# Shaping a nanobody against holo-[acyl-carrier-protein] synthase

How can a binder cover hydrophobic side chains that lie among arginines, lysines and glutamates, when burying an unpaired charge is costly? A mostly helical site on holo-[acyl-carrier-protein] synthase from Bacillales poses this problem. All structures and binding outcomes here are computed, and none has been tested experimentally.

Target sequence: MIKGIGLDMIDLERVKQVVEKNPRFIERVLTEKEIKQFEKYEGNRKIEFLAGRFAAKEAYAKANGTGFGKHLSFTDVEILQVEDGRPHVTLPVKSGENVFVSITHTARSAAAQVIIEI

Starting nanobody: EVQLVESGGGVVQPGGSLRLSCAASGFTISDVEMYWYRQAAGIERELIAYISKKGYTYYVDSVKGRFTISRDNSENTMYLQMNSLRAEDTGLYYCARLKPDTDDLWDPNLDLFHWGQGTLVTVSS

In silico complex, binder last:
């Protein structure tokens, strides 16, 4: 049974501009494991990765029904690229829930969808 | 009282090196994120380098690979090692930290920083 669906989209230029003015954004959005993957990229690929993870975490918060706040932060959600190249939600772990994510981008935008199944 | 004092600026030829220092007092430098900004004549201050509490570093593209930010916790001092200097690196260099309880995820206002006085770097032949 589907508990929730979330969709989010963000401009790559907006993410690039915030990183250039406020690089603490990276650690505020990404977990330590995600930063290790992020650091393997250069230039625009870094911005695409970060924007995709931001959109996916926003989509997770929508699917979860809570938004971000005192009970859920960006770093409570972790999305890692696994062996087959697909992103996989590794945090949070909730018994009885399956979480699915898909991330895409264009030259200008990143978008993500999250489905939480119970 | 928070104080930041930059030093190490000077005149250097293109291709040369300088090491800037930022001596901190009133707080422990390793407990906070630290920033280097640069201000060229007629331009707003712009971020050039950042170091987080955990040691994650960020550099803008124009200095990446040439500049290195670091800290010496025993001297409560941050450094900016500047190699392969270019004419466009000329400017006033500031170290900075965010004021306590700053919670702006997106784009912090420059009024939210404690600033040093700046140290002048001139790259000319």
């Amino acid at each position: 049974m589907i508990k929730g669906i979330g969709l989010d989209m963000i401009d790559l230029e907006r993410v690039k501009q915030v990183v250039e003015k406020n690089p603490r954004f990276i650690e505020r959005v990404l977990t330590e494991k995600e930063i290790k993957q992020f650091e393997k990229y250069e230039g625009n690929r870094k911005i695409e990765f970060l924007a995709g993870r931001f959109a996916a975490k926003e989509a997770y918060a929508k699917a979860n029904g809570t938004g971000f706040g005192k009970h859920l932060s960006f770093t409570d959600v972790e999305i890692l690229q696994v062996e087959d190249g697909r992103p996989h939600v590794t945090l949070p772990v909730k018994s009885g829930e399956n979480v699915f994510v898909s991330i895409t981008h264009t030259a200008r935008s990143a978008a993500a969808q999250v489905i939480i199944e119970i | 009282e928070v104080q930041l004092v930059e030093s190490g600026g000077g005149v250097v030829q293109p291709g040369g090196s300088l090491r800037l220092s930022c001596a901190a007092s009133g707080f422990t430098i390793s407990d906070v994120e630290m920033y280097w900004y640069r201000q060229a004549a007629g331009i707003e201050r712009e971020l050039i380098a950042y170091i987080s509490k955990k040691g994650y570093t960020y550099y803008v593209d124009s200095v990446k690979g040439r500049f290195t930010i670091s800290r010496d916790n025993s001297e409560n001092t941050m450094y900016l090692q500047m190699n392969s200097l270019r004419a466009e690196d000329t400017g006033l260099y500031y170290c900075a930290r965010l004021k306590p309880d700053t919670d702006d995820l997106w784009d912090p206002n420059l009024d939210l920083f404690h600033w040093g006085q700046g140290t002048l770097v001139t790259v000319s032949s």

Residues are numbered sequentially along each chain, not by an antibody scheme. Mutations are always in the binder, and each trial is compared with the baseline, the best design so far.

## 1. P108T

P108 in CDR3 rests against target N22. What happens when it becomes threonine?

Prediction: The variant ranks far higher and becomes the baseline. T108 lies against target V18 and K21, while binder Y35 gains a hydrogen bond to target N22, and binder Y37 one to the target K21 backbone. Salt bridges to target R24 and R28 are lost. Removing proline's constraint may let the loop settle more favorably.

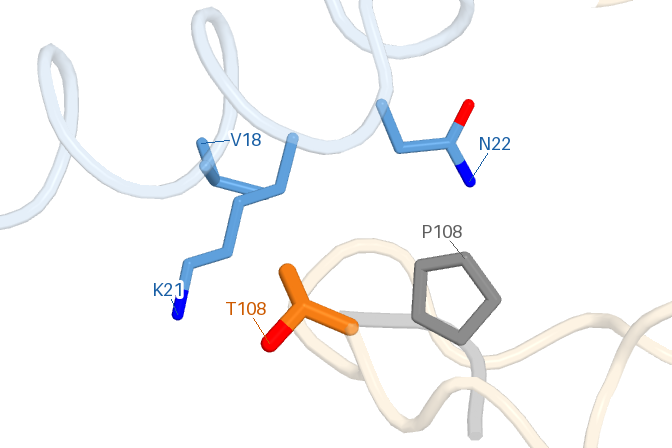
P108T beside target V18, K21 and N22, with the old side chain gray, the new one orange and target residues blue. Each close-up shows one of several predicted models, with close polar atoms joined by dashes; the text goes by what most predictions agree on, which may be fewer bonds.

## 2. Y58W

Y58 in CDR2 touches target V19, P23 and I26. How does a larger ring fare?

Prediction: The ranking is essentially unchanged, so tyrosine stays. W58 keeps target V19 and P23 and trades I26 for E20, apparently an even exchange.

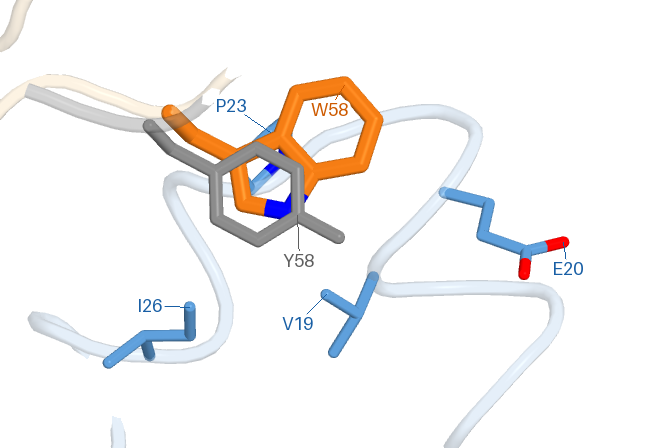
Y58W with target V19, E20, P23 and I26.

## 3. Y58L

Can leucine replace Y58 against target V19, P23 and I26?

Prediction: It underperforms in silico. L58 reaches only target P23, suggesting that this patch needs the breadth of an aromatic ring.

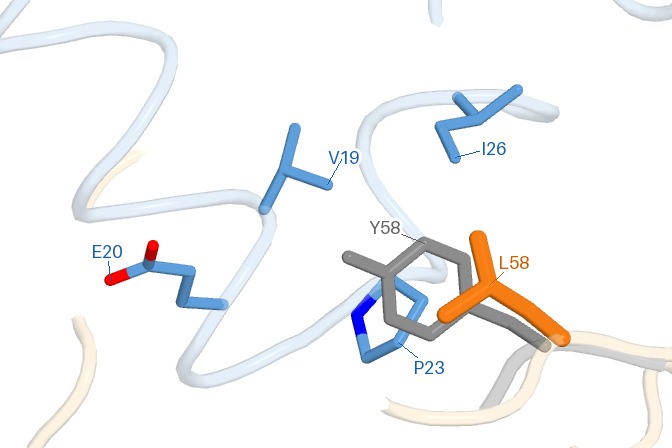
Y58L with target V19, E20, P23 and I26.

## 4. S52N and L98S

S52 in CDR2 hydrogen-bonds to target E27, and L98 in CDR3 leans on target R24. What do asparagine and serine do in their places?

Prediction: The modelled interface deteriorates sharply, although both new residues hydrogen-bond to those same partners. Losing leucine's nonpolar cover over the arginine may matter, but neither mutation is tested alone.

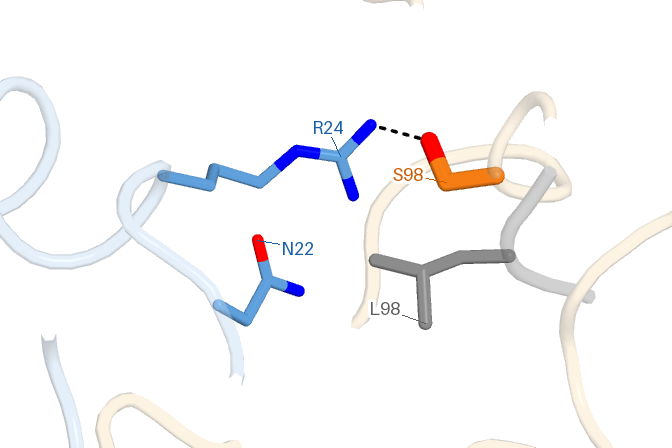
L98S with target N22 and R24.

## 5. D103P and F113L

In CDR3, D103 grazes target R24 and R28, while F113 makes no lasting contact. What follows from proline and leucine here?

Prediction: The pair ranks lower. Neither new residue engages the target steadily, and binder Y35 switches its hydrogen bond from target N22 to R24. The cost may be indirect, through loop shape.

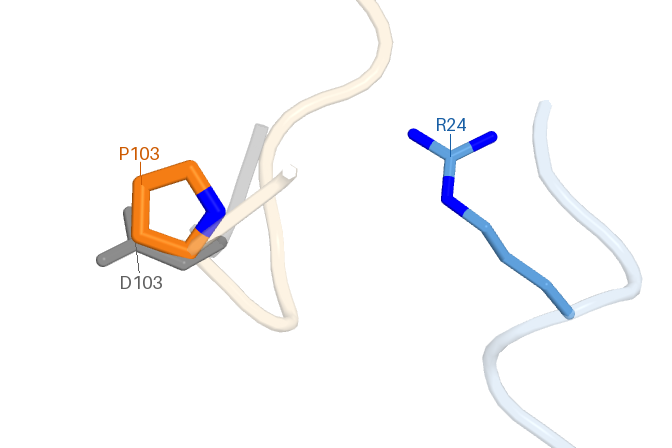
D103P with target R24.

## 6. Y50V

Y50 in CDR2 covers target P23 and R24 and hydrogen-bonds to target E27. Can valine serve instead?

Prediction: It is strongly disfavored by the calculation, which finds no reliable binding arrangement. Valine is probably too short to span this surface.

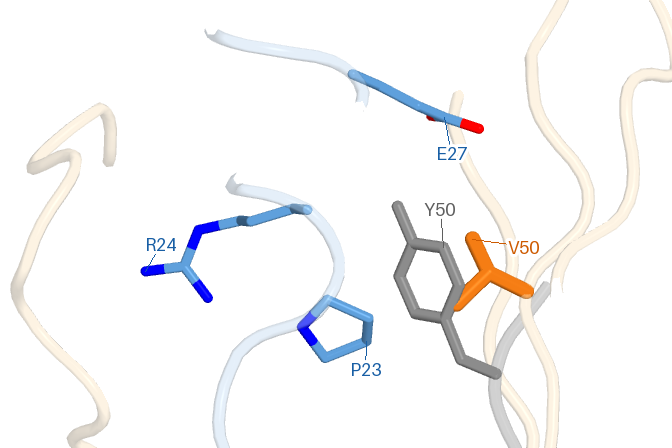
Y50V with target P23, R24 and E27.

## 7. W106L

W106 in CDR3 nestles among target I10, R14, V15, V18, F25 and F54. How does leucine compare?

Prediction: The variant is predicted to bind more weakly. L106 reaches all of these except target V15, but likely fills this largely hydrophobic space less completely.

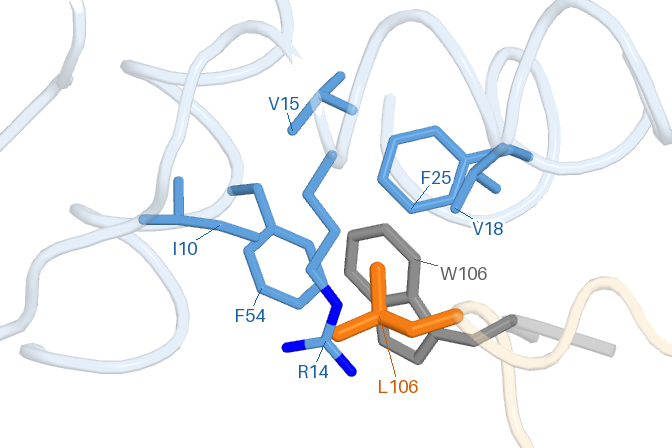
W106L with target I10, R14, V15, V18, F25 and F54.

## 8. Y58W and T108S

Binder Y58 meets target V19, P23 and I26, and binder T108 meets target V18 and K21. What if tryptophan and serine replace them?

Prediction: The combination underperforms in silico. S108 lacks the contact with target V18, and binder Y37 loses its hydrogen bond. Since Y58W alone is neutral, threonine's missing methyl group is the likely cause.

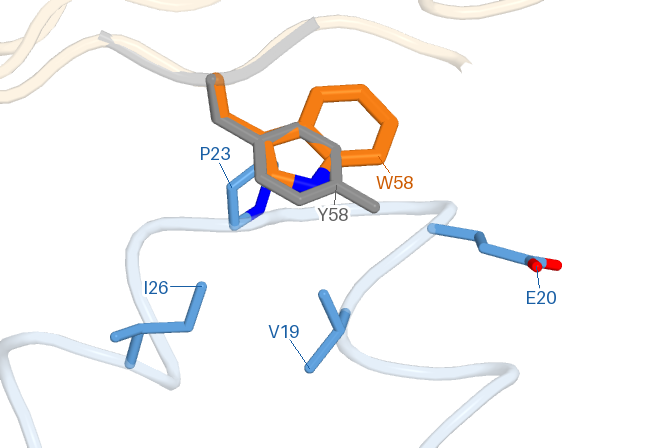
Y58W with target V19, E20, P23 and I26.

## 9. Y50M

Can flexible methionine take over from Y50 at target P23, R24 and E27?

Prediction: The design ranks lower. M50 still touches target P23 and R24 but lacks the hydrogen bond, and binder Y56 and Y58 lose some packing. Its length may explain why it costs less than valine.

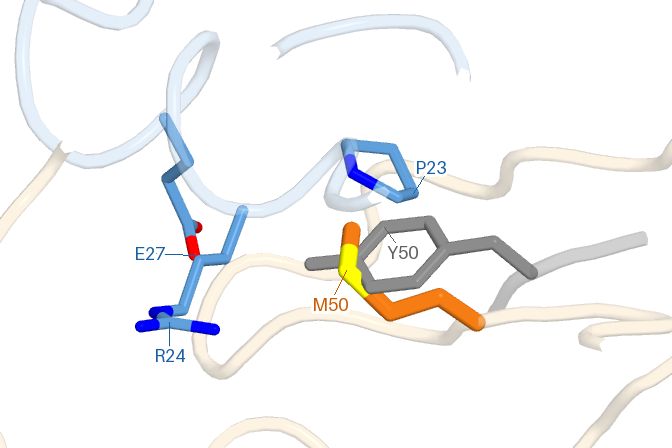
Y50M with target P23, R24 and E27.

## 10. T102W and W106E

T102 in CDR3 shares a backbone hydrogen bond with target R24, and binder W106 covers the patch around target F25. What is the effect of tryptophan at 102 with glutamate at 106?

Prediction: Binding is predicted to be much weaker. W102 lies against target R24, while E106 forms a salt bridge with target R14 and gives up the hydrophobic contacts. That exchange probably hurts, although T102W may contribute.

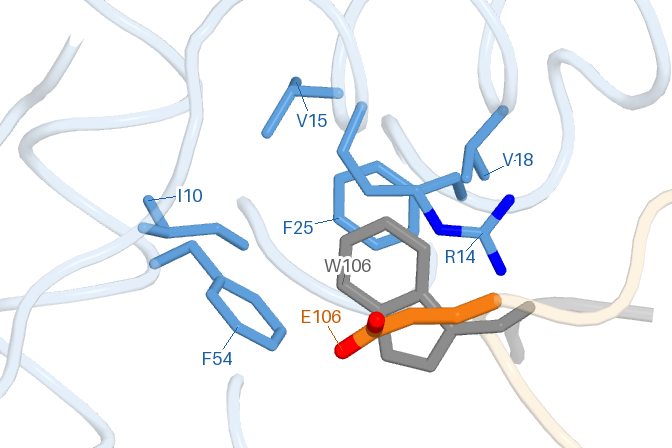
W106E with target I10, R14, V15, V18, F25 and F54.

## 11. Y35R

Y35 in CDR1 sits against target N22 and P23, hydrogen-bonding to the former. How does arginine fare?

Prediction: It ranks far lower, and the model cannot place the binder with confidence. A positive charge may be unwelcome near target K21 and R24.

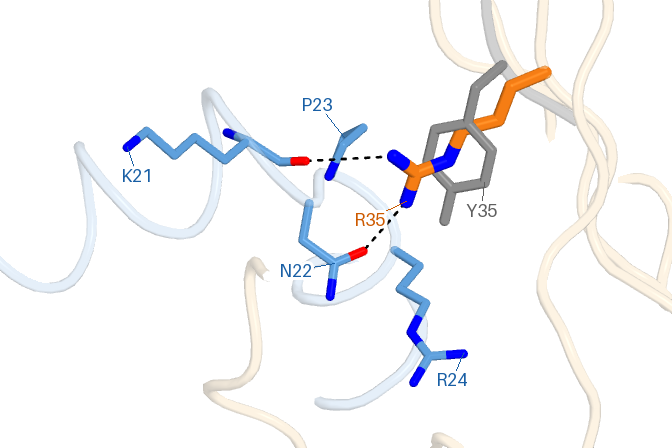
Y35R with target K21, N22, P23 and R24.

## 12. Y35Q and L105I

Binder Y35 holds target N22 and P23, while L105 in CDR3 contacts target F25 and R28. What changes with glutamine and isoleucine?

Prediction: The calculation strongly disfavors the pair. I105 adds contacts with target V29 and F74, but Q35 only skims target P23, and binder Y37 loses its hydrogen bond. Loss of the tyrosine ring is a plausible cause, though it is not isolated.

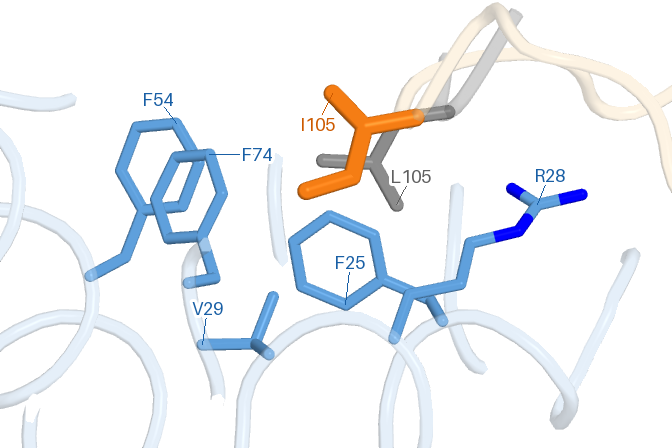
L105I with target F25, R28, V29, F54 and F74.

## 13. Y50R

Binder Y50 lies over target P23 and R24 and bonds to target E27. What does arginine do here?

Prediction: It underperforms badly in silico, with no dependable model of the complex. Arginine could in principle pair with the glutamate, but losing the ring and adding charge near target R24 may outweigh that.

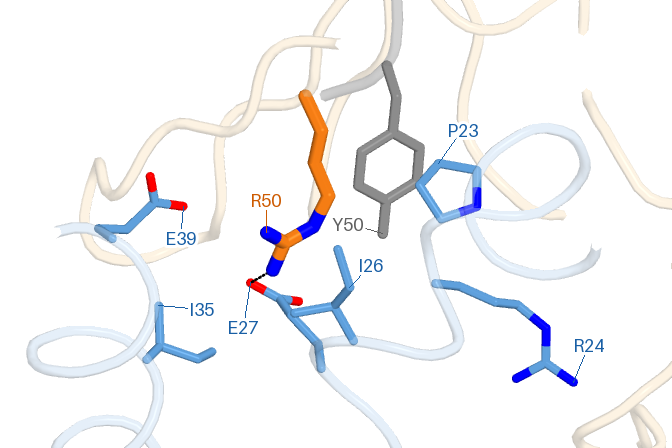
Y50R with target P23, R24, I26, E27, I35 and E39.

## 14. L105Y

Binder L105 touches target F25 and R28. Is there room for tyrosine?

Prediction: The design ranks about level, and leucine stays. Y105 keeps target R28 and exchanges F25 for R24, suggesting some latitude here.

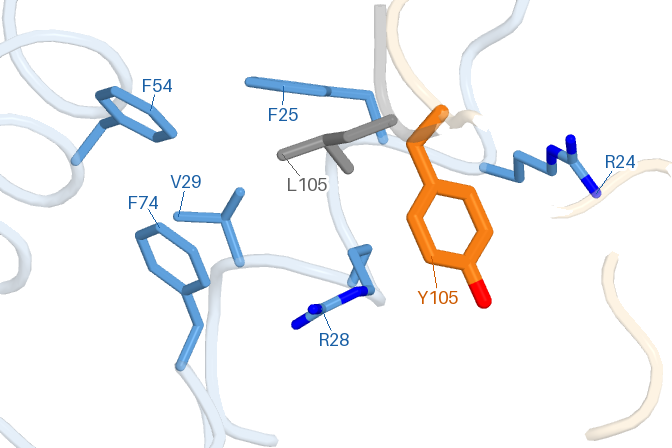
L105Y with target R24, F25, R28, V29, F54 and F74.

## 15. E33D and L98W

E33 in CDR1 only brushes target R24 and R28, while binder L98 rests on target R24. What comes of a shorter acid and a larger hydrophobe?

Prediction: The modelled interface improves, and both mutations enter the baseline. D33 forms a salt bridge with target R24, despite nearing the like charge of target E27, and W98 lies against the same arginine. Binder D103 regains its salt bridge with target R28, while binder Y50 loses its hydrogen bond. An acid and an aromatic face plausibly suit arginine together, but their contributions cannot be separated.

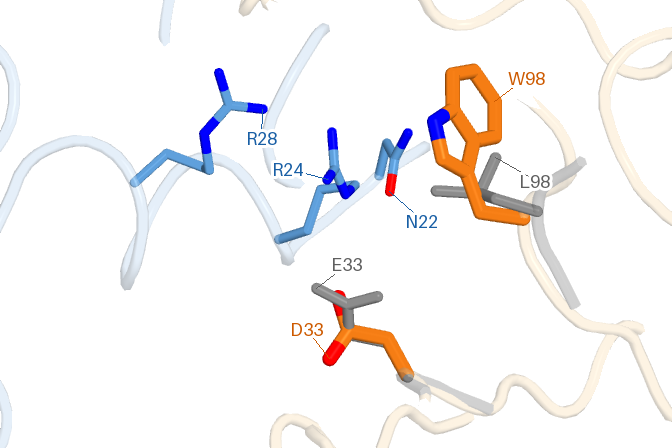
E33D and L98W with target N22, R24 and R28.

## 16. W98F and T102S

Binder W98 lies against target R24, which binder T102 now only grazes. How do phenylalanine and serine compare?

Prediction: The calculation shows no clear preference, so the baseline stands. F98 keeps the arginine contact and S102 remains peripheral, suggesting that a smaller ring can suffice.

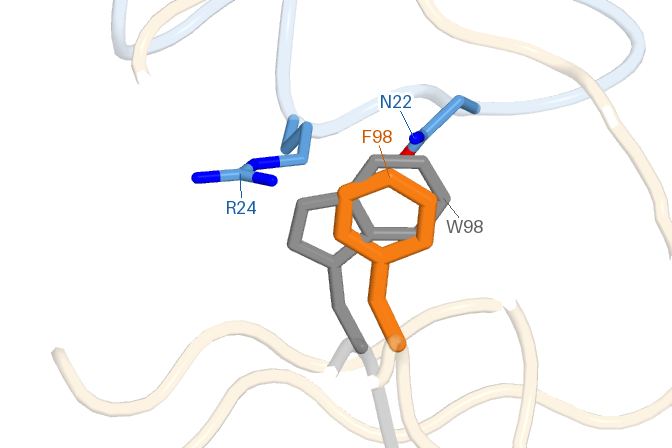
W98F with target N22 and R24.

## 17. Y35R

Binder Y35 still engages target N22 and P23. How does arginine fare with D33 and W98 in the binder?

Prediction: Again it ranks far lower. R35 hydrogen-bonds to target N22 but loses P23, and binder D33 loses its salt bridge with target R24. A hydrogen bond alone apparently cannot replace the neutral ring.

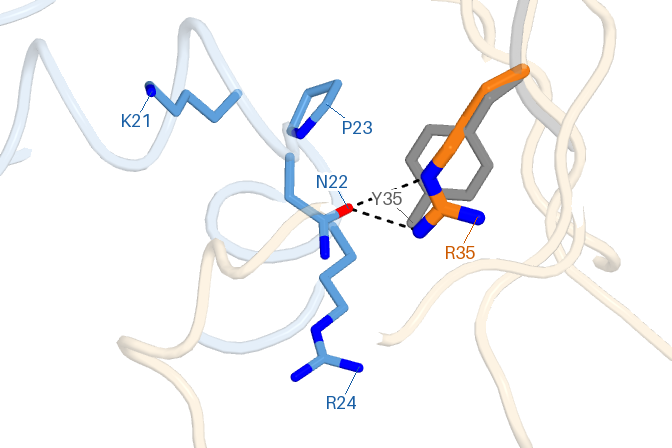
Y35R with target K21, N22, P23 and R24.

## What this target wants from a binder

The best design carries E33D, L98W and P108T. It ranks far above the start, and its interface is modelled with confidence.

Final nanobody: EVQLVESGGGVVQPGGSLRLSCAASGFTISDVDMYWYRQAAGIERELIAYISKKGYTYYVDSVKGRFTISRDNSENTMYLQMNSLRAEDTGLYYCARWKPDTDDLWDTNLDLFHWGQGTLVTVSS

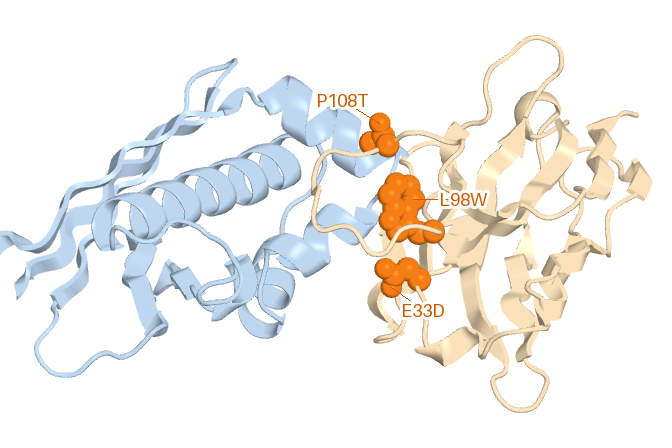
The final complex, with the target pale blue, the binder pale orange and side chains that differ from the start as orange spheres.

The predictions favor aromatic rings around target P23: tyrosine at binder positions 35 and 50, and tyrosine or tryptophan at 58. In CDR3, they favor tryptophan at 106 for the hydrophobic patch and threonine at 108 against target V18 and K21, while 105 accepts leucine or tyrosine. For target R24, they favor aspartate at binder position 33 together with an aromatic residue at 98.

They disfavor smaller aliphatic side chains at binder positions 50, 58 and 106, and arginine at 35 or 50. Avoid trading broad packing for an isolated hydrogen bond or salt bridge, since the variants that do so are predicted to bind much more weakly.